Mutations in an antibody Fv modelled against a PemK/MazF family toxin

The target was a type II toxin-antitoxin system PemK/MazF family toxin from Haloarculaceae.

Target sequence (residues cited without a prefix): MFALQQRDVVNLSYDPYRASGTRSAVVIDGMKTPNHPNIGRIYSLVTITKDSSGQYAQHDWTVPLPKDRTQEGKPSLKNDSVITPWGTFNVAPADIDGQYTRLSDNGMKRILLAFKRMLLDDVNTE

Starting Fv (heavy chain H: and light chain L:, each numbered sequentially): VH: QVQLQESGPGLVKPSQTLSLSCTVSGGSIDDQDVQWSWIRQYPGKGLEWIGYIDNYGNANYNPSLKSRITISQHTSENQFSLKLNSVTVADTAVYYCARFGNDDDKGELNVIWGQGTMVTVSS VL: QSVLTQPPSASGSPGQSVTISCTGTSSDVGLGNFVSWYQHHPGKAPKLIISEVSKRPSGVPDRFSGSKSGNTASLTVSGLQAEDEAEYYCSSYATRKTFVFGGGTKLTVL

Predicted starting complex, target first:
Amino acid sequence: MFALQQRDVVNLSYDPYRASGTRSAVVIDGMKTPNHPNIGRIYSLVTITKDSSGQYAQHDWTVPLPKDRTQEGKPSLKNDSVITPWGTFNVAPADIDGQYTRLSDNGMKRILLAFKRMLLDDVNTE
Amino acid sequence: QVQLQESGPGLVKPSQTLSLSCTVSGGSIDDQDVQWSWIRQYPGKGLEWIGYIDNYGNANYNPSLKSRITISQHTSENQFSLKLNSVTVADTAVYYCARFGNDDDKGELNVIWGQGTMVTVSS
Amino acid sequence: QSVLTQPPSASGSPGQSVTISCTGTSSDVGLGNFVSWYQHHPGKAPKLIISEVSKRPSGVPDRFSGSKSGNTASLTVSGLQAEDEAEYYCSSYATRKTFVFGGGTKLTVL
């Protein structure tokens, strides 16, 4: 398996919410992420969710992910989806079945902006 | 509702290749986050997982059968298939196709099986 | 071949509770693994009745429950009804990319 980079879209060999099935996710850690000397690379991923009912779209941090939001010359996603920034997991390389596309620069920037908003939200008053 | 239907010959001779198809209706073979699976049941015995193919064509096989199995997608026909080479009478079983997916709206695993097709291996 | 051990049969009278065990190893039932249970009436497609050790999918009666302790998962059917007479299979990931099934338990309602 080639080293994965930020913006890569992968399938996991299990759904991290259920430990069975499969889950598409986006690599969010960058190429500068160091390997741990004992474990090697551990990837930080954000999950891709189908939002058939529109329930996830109601949350302020949810990022729309149209299926064509991929890098030019790369396959589209299979469905219009959303990114839920709170759905972040750390996985070992063995948990990844494969990479099948890569998000566009703009697609990734929107996701990173949502992470920034989410992580800084505790400075807001209710 | 998604439905699955197995098809293929009910009788295969030893040493030949068993070929089965699973037709998907009410949904798409390209559906995201789905493992399209084959499972078999020996006569009067339990279930054995054969393998799956995901929505991007990545296949994973039972190690005991891996050298003889090919699972493929046929997107234009909305089908996926099983080929099992060099069959013997030990491969006589009911063969099921199944869809292992997630229902993100309900937060639950969604598993749909076909009705099964009996395959007998004999001379 | 099955790597998960189930009793080959179980029985109970209507209204009673029956528990079916599914025993494996630390790598397939133990730490970090989720177990599923399937109900199979002969001549019909199998049906998922428990996922993620104890979660009931929509439409499954609440008399079905699941649990796990150590390397053993359990399916309990309470308030036994005639329609619960079927074969029951547990399943798990044995590795990250493979599934295994138990040998099956034939439940008889007396």
């Amino acid at each position: 398996m080639f080293a994965l980079q930020q913006r890569d879209v992968v399938n996991l060999s299990y759904d991290p919410y259920r430990a069975s099935g499969t889950r598409s996710a986006v690599v969010i850690d960058g190429m500068k992420t160091p390997n741990h000397p004992n474990i090697g690379r551990i990837y930080s991923l954000v999950t891709i969710t189908k939002d058939s009912s529109g329930q996830y779209a109601q949350h302020d941090w949810t990022v729309p992910l149209p299926k064509d939001r991929t890098q030019e010359g790369k396959p589209s996603l299979k469905n219009d989806s959303v990114i839920t920034p709170w759905g972040t997991f750390n996985v070992a390389p063995a948990d990844i079945d494969g990479q099948y596309t890569r998000l566009s620069d703009n697609g990734m920037k929107r996701i990173l902006l949502a992470f920034k908003r989410m992580l800084l939200d505790d400075v807001n008053t209710e | 509702q998604v439905q699955l239907q197995e098809s293929g010959p009910g009788l295969v001779k030893p040493s030949q290749t068993l070929s089965l198809s699973c037709t998907v209706s009410g949904g798409s073979i390209d559906d995201q986050d789905v493992q399209w699976s084959w499972i078999r049941q020996y006569p009067g015995k339990g279930l054995e997982w054969i393998g799956y193919i995901d929505n991007y064509g990545n296949a994973n096989y039972n190690p005991s059968l891996k050298s003889r199995i090919t699972i493929s997608q046929h997107t234009s026909e909305n089908q996926f298939s099983l080929k099992l080479n060099s069959v013997t009478v030990a491969d006589t079983a009911v063969y099921y196709c199944a869809r292992f997916g997630n229902d993100d709206d309900k937060g639950e695993l969604n598993v749909i099986w076909g009705q099964g097709t009996m395959v007998t291996v004999s001379s | 071949q099955s790597v998960l051990t189930q009793p080959p049969s179980a029985s109970g009278s209507p209204g009673q509770s029956v528990t079916i065990s599914c025993t494996g190893t630390s790598s397939d039932v133990g730490l970090g693994n989720f177990v599923s249970w399937y109900q199979h009436h002969p001549g019909k497609a199998p049906k998922l009745i428990i996922s993620e050790v104890s979660k009931r999918p929509s439409g499954v009666p609440d008399r079905f429950s699941g649990s796990k302790s150590g390397n053993t998962a359990s399916l309990t059917v309470s308030g036994l009804q005639a329609e619960d007479e079927a074969e029951y299979y547990c399943s798990s990931y044995a590795t990250r990319k493979t599934f295994v099934f138990g040998g099956g338990t034939k439940l008889t309602v007396l």

All structures and effects described here came from computational prediction, and none was measured.

Trial 1 combined H:N102F, H:D104W, H:G107S and H:L109A in CDR-H3. H:Asn102 had hydrogen-bonded to Asp15 and Thr22, H:Asp104 had formed a salt bridge with Arg23, and H:Gly107 and H:Leu109 had lain by Arg18. The variant scored far below the starting design. No reliable complex emerged, perhaps because bulky aromatics had displaced polar partners.

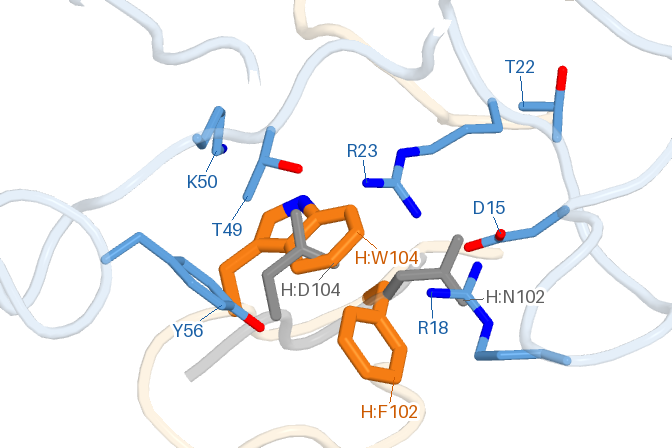
H:D104W and H:N102F near Asp15, Arg18 and Arg23, with old side chains gray, new ones orange and target residues blue. Here and below, any dashes link polar atoms that lie close in one sampled model; the discussion ignores those that don't recur across predictions.

Trial 2 introduced H:D33L, H:D104R, L:G32V and L:E52K. Both aspartates had paired with Arg23 and L:Glu52 with Arg18, while L:Gly32 had made no stable contact. Predicted affinity decreased sharply. The binding mode was uncertain, and removing acids from around these arginines was a plausible cause.

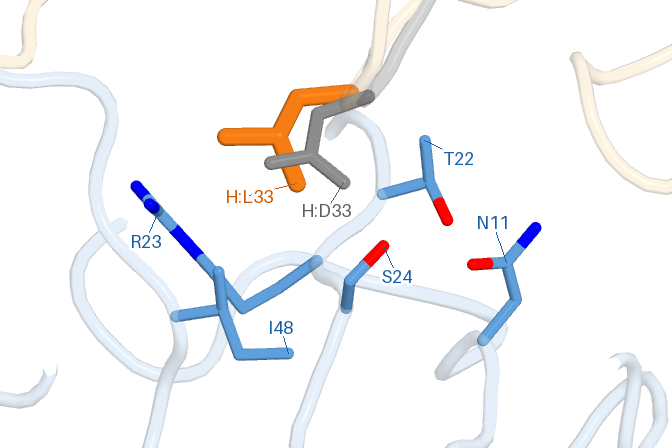
H:D33L near Thr22, Arg23 and Ser24, overlaid on the earlier design's pose.

Trial 3 comprised H:Y52N, H:N60D, H:N102R and L:F34I. H:Tyr52 and H:Asn60 had grazed Asp97, while H:Asn102 and L:Phe34 had rested against Arg18. The set was predicted to be strongly deleterious. Its placement was unresolved, but like charges introduced near Asp97 and Arg18 may have contributed.

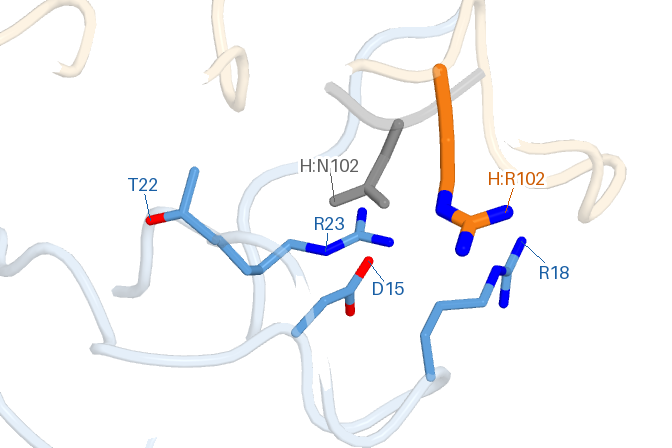
H:N102R with Asp15, Arg18, Thr22 and Arg23.

Trial 4 made H:D31L, H:Y56R, H:N102K and L:F34M. H:Asp31 had paired with Lys50, H:Tyr56 had lain against Asn11, Lys78 and Tyr100, and the other two had flanked Arg18. This variant fell far below the incumbent and could not be positioned reliably. Added positive charge probably suited this basic surface poorly.

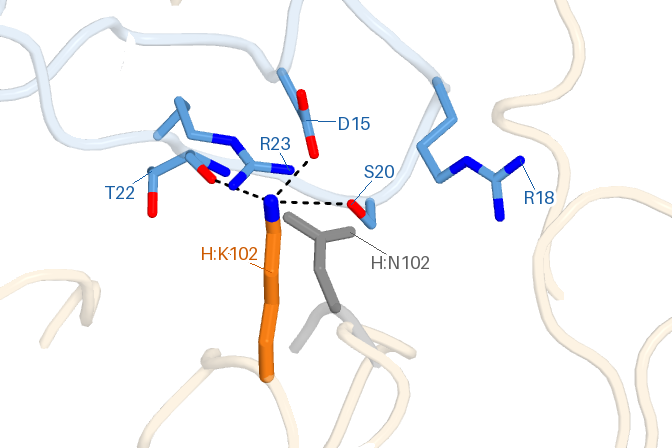
H:N102K with Asp15, Arg18 and Thr22.

Trial 5 joined H:Q35Y, H:L109I, L:F34L and L:R96S. H:Gln35 had hydrogen-bonded to the Gly21 backbone, H:Leu109 and L:Phe34 had bordered Arg18, and L:Arg96 had paired with Asp95. Predicted affinity decreased. Without a dependable model of the complex, the loss could not be traced to particular contacts.

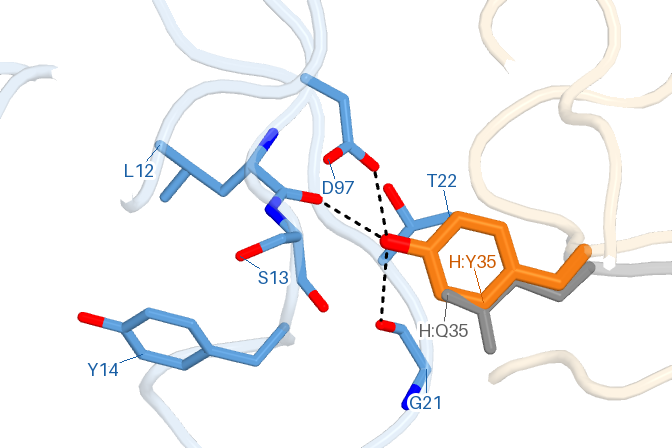
H:Q35Y with Ser13, Gly21 and Thr22.

Trial 6 tested H:D30E, H:D33Y, L:R96F and L:K97R, at residues that had formed salt bridges with Lys78, Arg23, Asp95 and Asp97, respectively. The combination scored far below the incumbent. Its geometry remained uncertain, although the aromatic replacements would have eliminated the charge pairing at their positions.

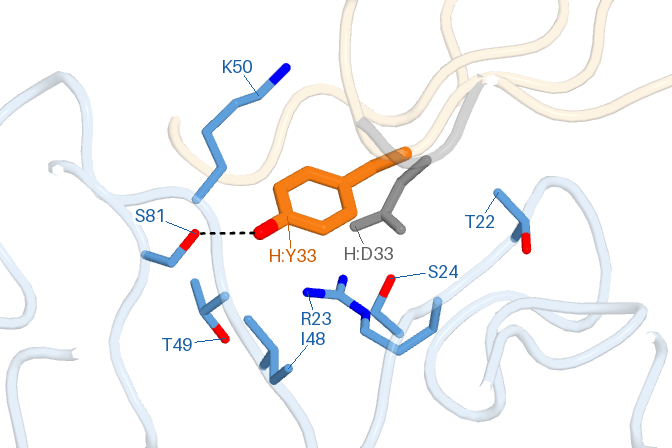
H:D33Y with Thr22, Arg23 and Ser24.

Trial 7 brought together H:D54F, H:N55Q and H:N58S in CDR-H2 and L:N33D in CDR-L1. H:Asp54 had hydrogen-bonded to Asn11 but sat near the like-charged Asp97, H:Asn55 had brushed Lys78, and the others had lacked stable contacts. The variant scored above the starting design and became the incumbent. H:Phe54 lay against Asn11, Thr22 and Asp97, whereas the other new residues made only marginal contact. Exchanging repulsion for packing may have helped, but no mutation was tested alone.

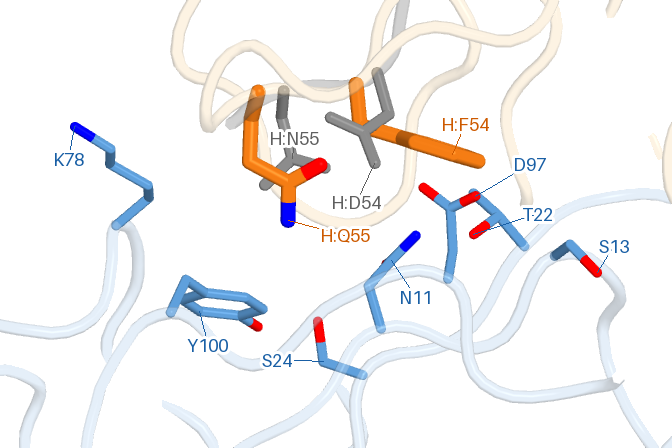
H:D54F and H:N55Q with Asn11, Thr22, Lys78, Asp97 and Tyr100.

Trial 8 applied H:D33Q, H:Y56T, H:N60R and H:D105S. In the new incumbent, these positions had hydrogen-bonded to Ser24, touched Tyr100, hydrogen-bonded to Asp97 and engaged Ser53 and Gln55, respectively. Predicted affinity dropped steeply. No trustworthy pose was obtained, leaving the cause unclear.

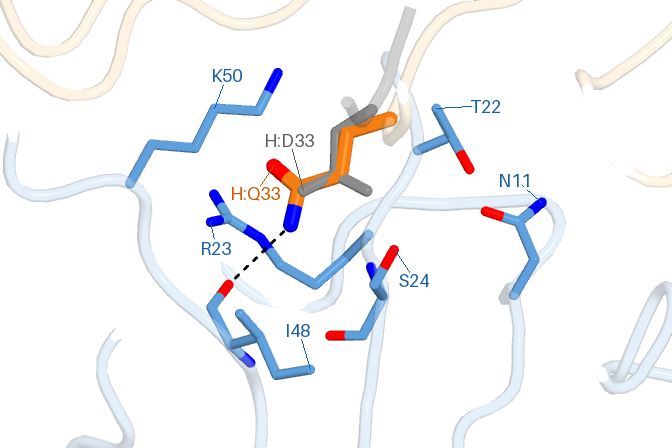
H:D33Q with Thr22, Arg23 and Ser24.

Trial 9 combined H:Y56D, H:S58H, H:N102E and H:D104W. H:Tyr56 had touched Tyr100, H:Ser58 had skimmed Asp97, H:Asn102 had bonded to Asp15, and H:Asp104 had paired with Arg23. The changes were predicted to be highly deleterious, and the complex was poorly defined. An acid beside Asp15 and the loss of the Arg23 salt bridge were possible reasons.

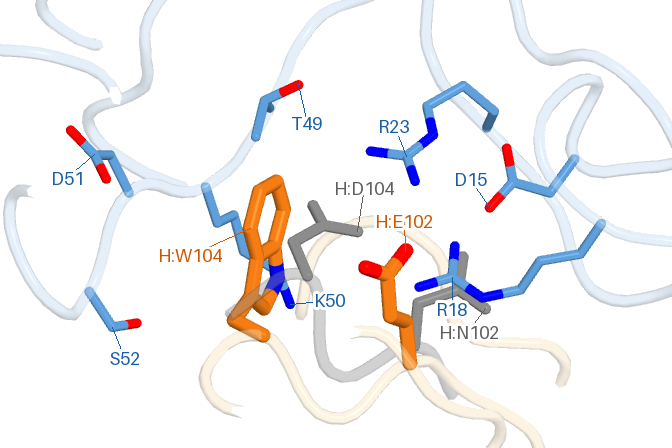
H:D104W and H:N102E near Asp15, Arg18, Arg23 and Lys50, overlaid on the earlier design's pose.

Trial 10 made the single mutation H:F100Y in CDR-H3, where the phenylalanine had made no lasting target contact. Predicted affinity increased greatly, and the mutation was carried forward. H:Tyr100 rested on Gly21 and hydrogen-bonded to its backbone, while H:Asn102 and H:Gly107 gained bonds to Ser20 and Arg18. The added hydroxyl probably anchored this target loop, whose glycine leaves the main chain accessible. Losses elsewhere, including the salt bridge from L:Arg96 to Asp95, were evidently tolerated.

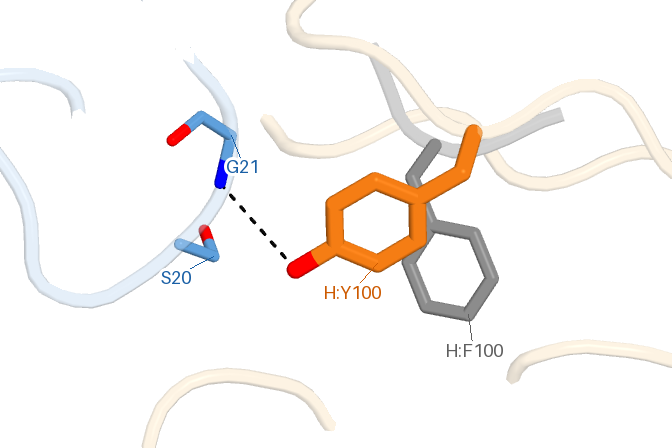
H:F100Y with Ser20 and Gly21.

Trial 11 examined L:E52K alone. This CDR-L2 glutamate had formed a salt bridge with Arg18 and hydrogen bonds to Ser20 and the Ala19 backbone. The mutant scored far below the incumbent. The lysine kept only a contact with Ala19, probably because it could neither accept those hydrogen bonds nor complement Arg18.

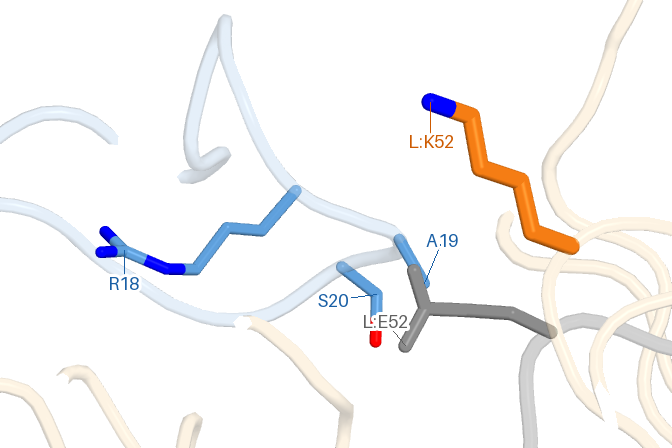
L:E52K with Arg18, Ala19 and Ser20.

Trial 12 changed the same partner of Arg18, Ala19 and Ser20 by L:E52R. Predicted affinity again decreased markedly. The arginine touched Arg18 and bonded to its backbone, but the salt bridge and the bonds to Ala19 and Ser20 were gone. Both substitutions suggested that this site preferred an acid to a base.

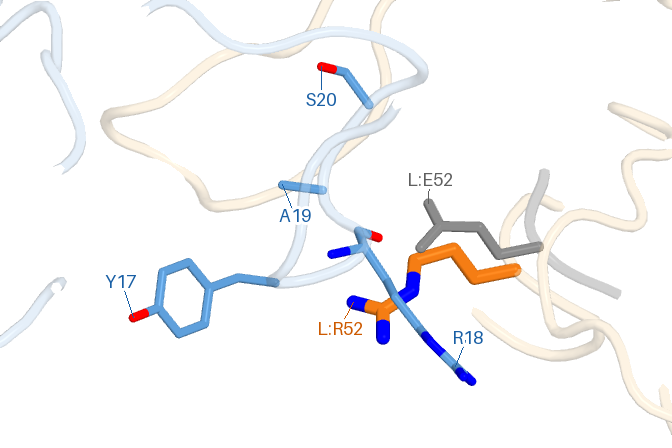
L:E52R with Tyr17, Arg18, Ala19 and Ser20.

Trial 13 tested L:Y93F in CDR-L3, where the tyrosine had hydrogen-bonded to the Ser13 backbone. The mutation was predicted to be deleterious. The phenylalanine lay against Tyr14 but lacked the hydroxyl for that bond, suggesting that ring contact was an inadequate substitute.

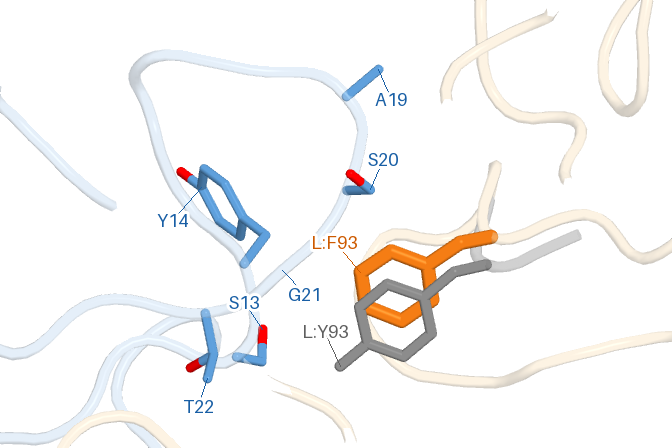
L:Y93F with Ser13 and Tyr14.

Trial 14 isolated H:D33Y in CDR-H1. The aspartate had nestled against Thr22, Arg23 and Ser24, bonding to both the side chain and backbone of Ser24. The variant ranked far below the incumbent. The tyrosine reached Ile48, Lys50, Lys78 and Ser81, but the Ser24 bonds disappeared, as did the salt bridge from H:Asp30 to Lys78. The large ring probably disturbed a site better suited to a short acid.

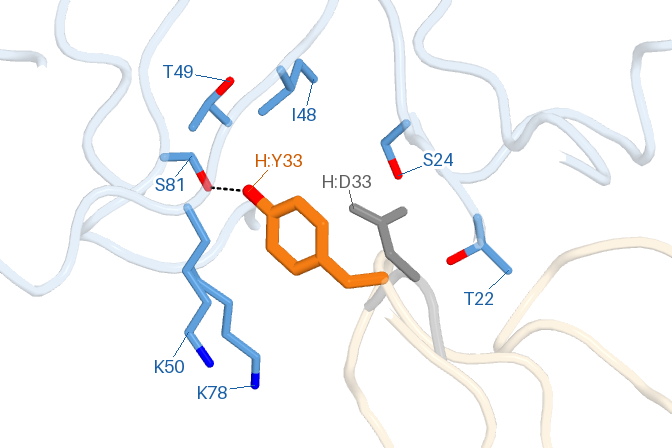
H:D33Y with Thr22, Ser24, Ile48, Lys50, Lys78 and Ser81.

Trial 15 comprised H:Q32T, H:D33G, H:Y100R and L:D33E. H:Gln32 had engaged Lys50 and Lys78, H:Asp33 had bonded to Ser24 and H:Tyr100 to Gly21, and L:Asp33 had grazed Ala19. Together they were predicted to be strongly deleterious. H:Thr32 kept a backbone bond to Lys50, H:Gly33 made one to Thr22, H:Arg100 touched Gly21 and L:Glu33 met Ala19. Loss of the hydrogen bonds to Lys78, Ser24 and Gly21 may jointly have explained the decline.

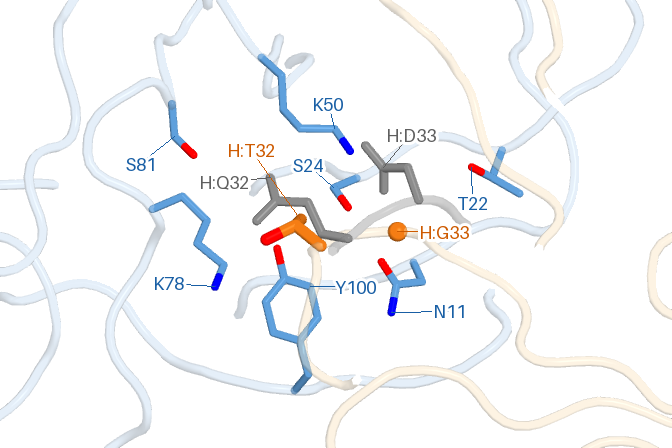
H:Q32T and H:D33G with Thr22, Ser24, Lys50 and Lys78.

Trial 16 introduced H:S58I in CDR-H2, where the serine had hydrogen-bonded to Asp97. The mutant scored below the incumbent. The isoleucine contacted Asp97, Gly98 and Tyr100, but H:Tyr56 also lost its bond to Asp97. A branched nonpolar side chain probably suited this carboxylate less well than a small hydroxyl.

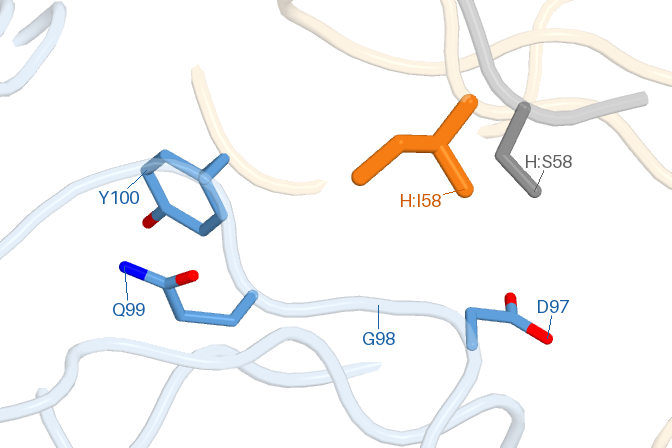
H:S58I with Asp97, Gly98 and Tyr100.

The best design was that of trial 10, carrying H:D54F, H:N55Q, H:N58S, H:F100Y and L:N33D. It scored far above the starting design, and its interface was predicted with confidence.

Final Fv: VH: QVQLQESGPGLVKPSQTLSLSCTVSGGSIDDQDVQWSWIRQYPGKGLEWIGYIFQYGSANYNPSLKSRITISQHTSENQFSLKLNSVTVADTAVYYCARYGNDDDKGELNVIWGQGTMVTVSS VL: QSVLTQPPSASGSPGQSVTISCTGTSSDVGLGDFVSWYQHHPGKAPKLIISEVSKRPSGVPDRFSGSKSGNTASLTVSGLQAEDEAEYYCSSYATRKTFVFGGGTKLTVL

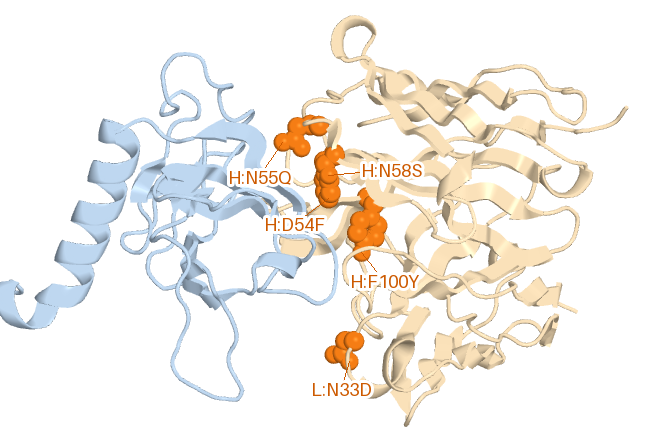
The final complex, with the target pale blue, the binder pale orange and side chains differing from the start shown as orange spheres.

Overall, the predictions favored precise polar contacts over added bulk. Single mutations supported tyrosine at H:100 and L:93 for the Gly21 and Ser13 backbones, glutamate at L:52 for the loop from Arg18 to Ser20, aspartate at H:33 for Ser24, and serine over isoleucine at H:58 for Asp97. Evidence was less direct for positions changed only in combination: H:Phe54, H:Tyr56 and H:Asn60 near Asp97, H:Asn102 at Asp15, and the acids H:Asp30, H:Asp31 and H:Asp104 facing Lys78, Lys50 and Arg23. The predictions disfavored a positive charge at L:52, a large ring at H:33, and loss of the hydroxyls that bonded to the target.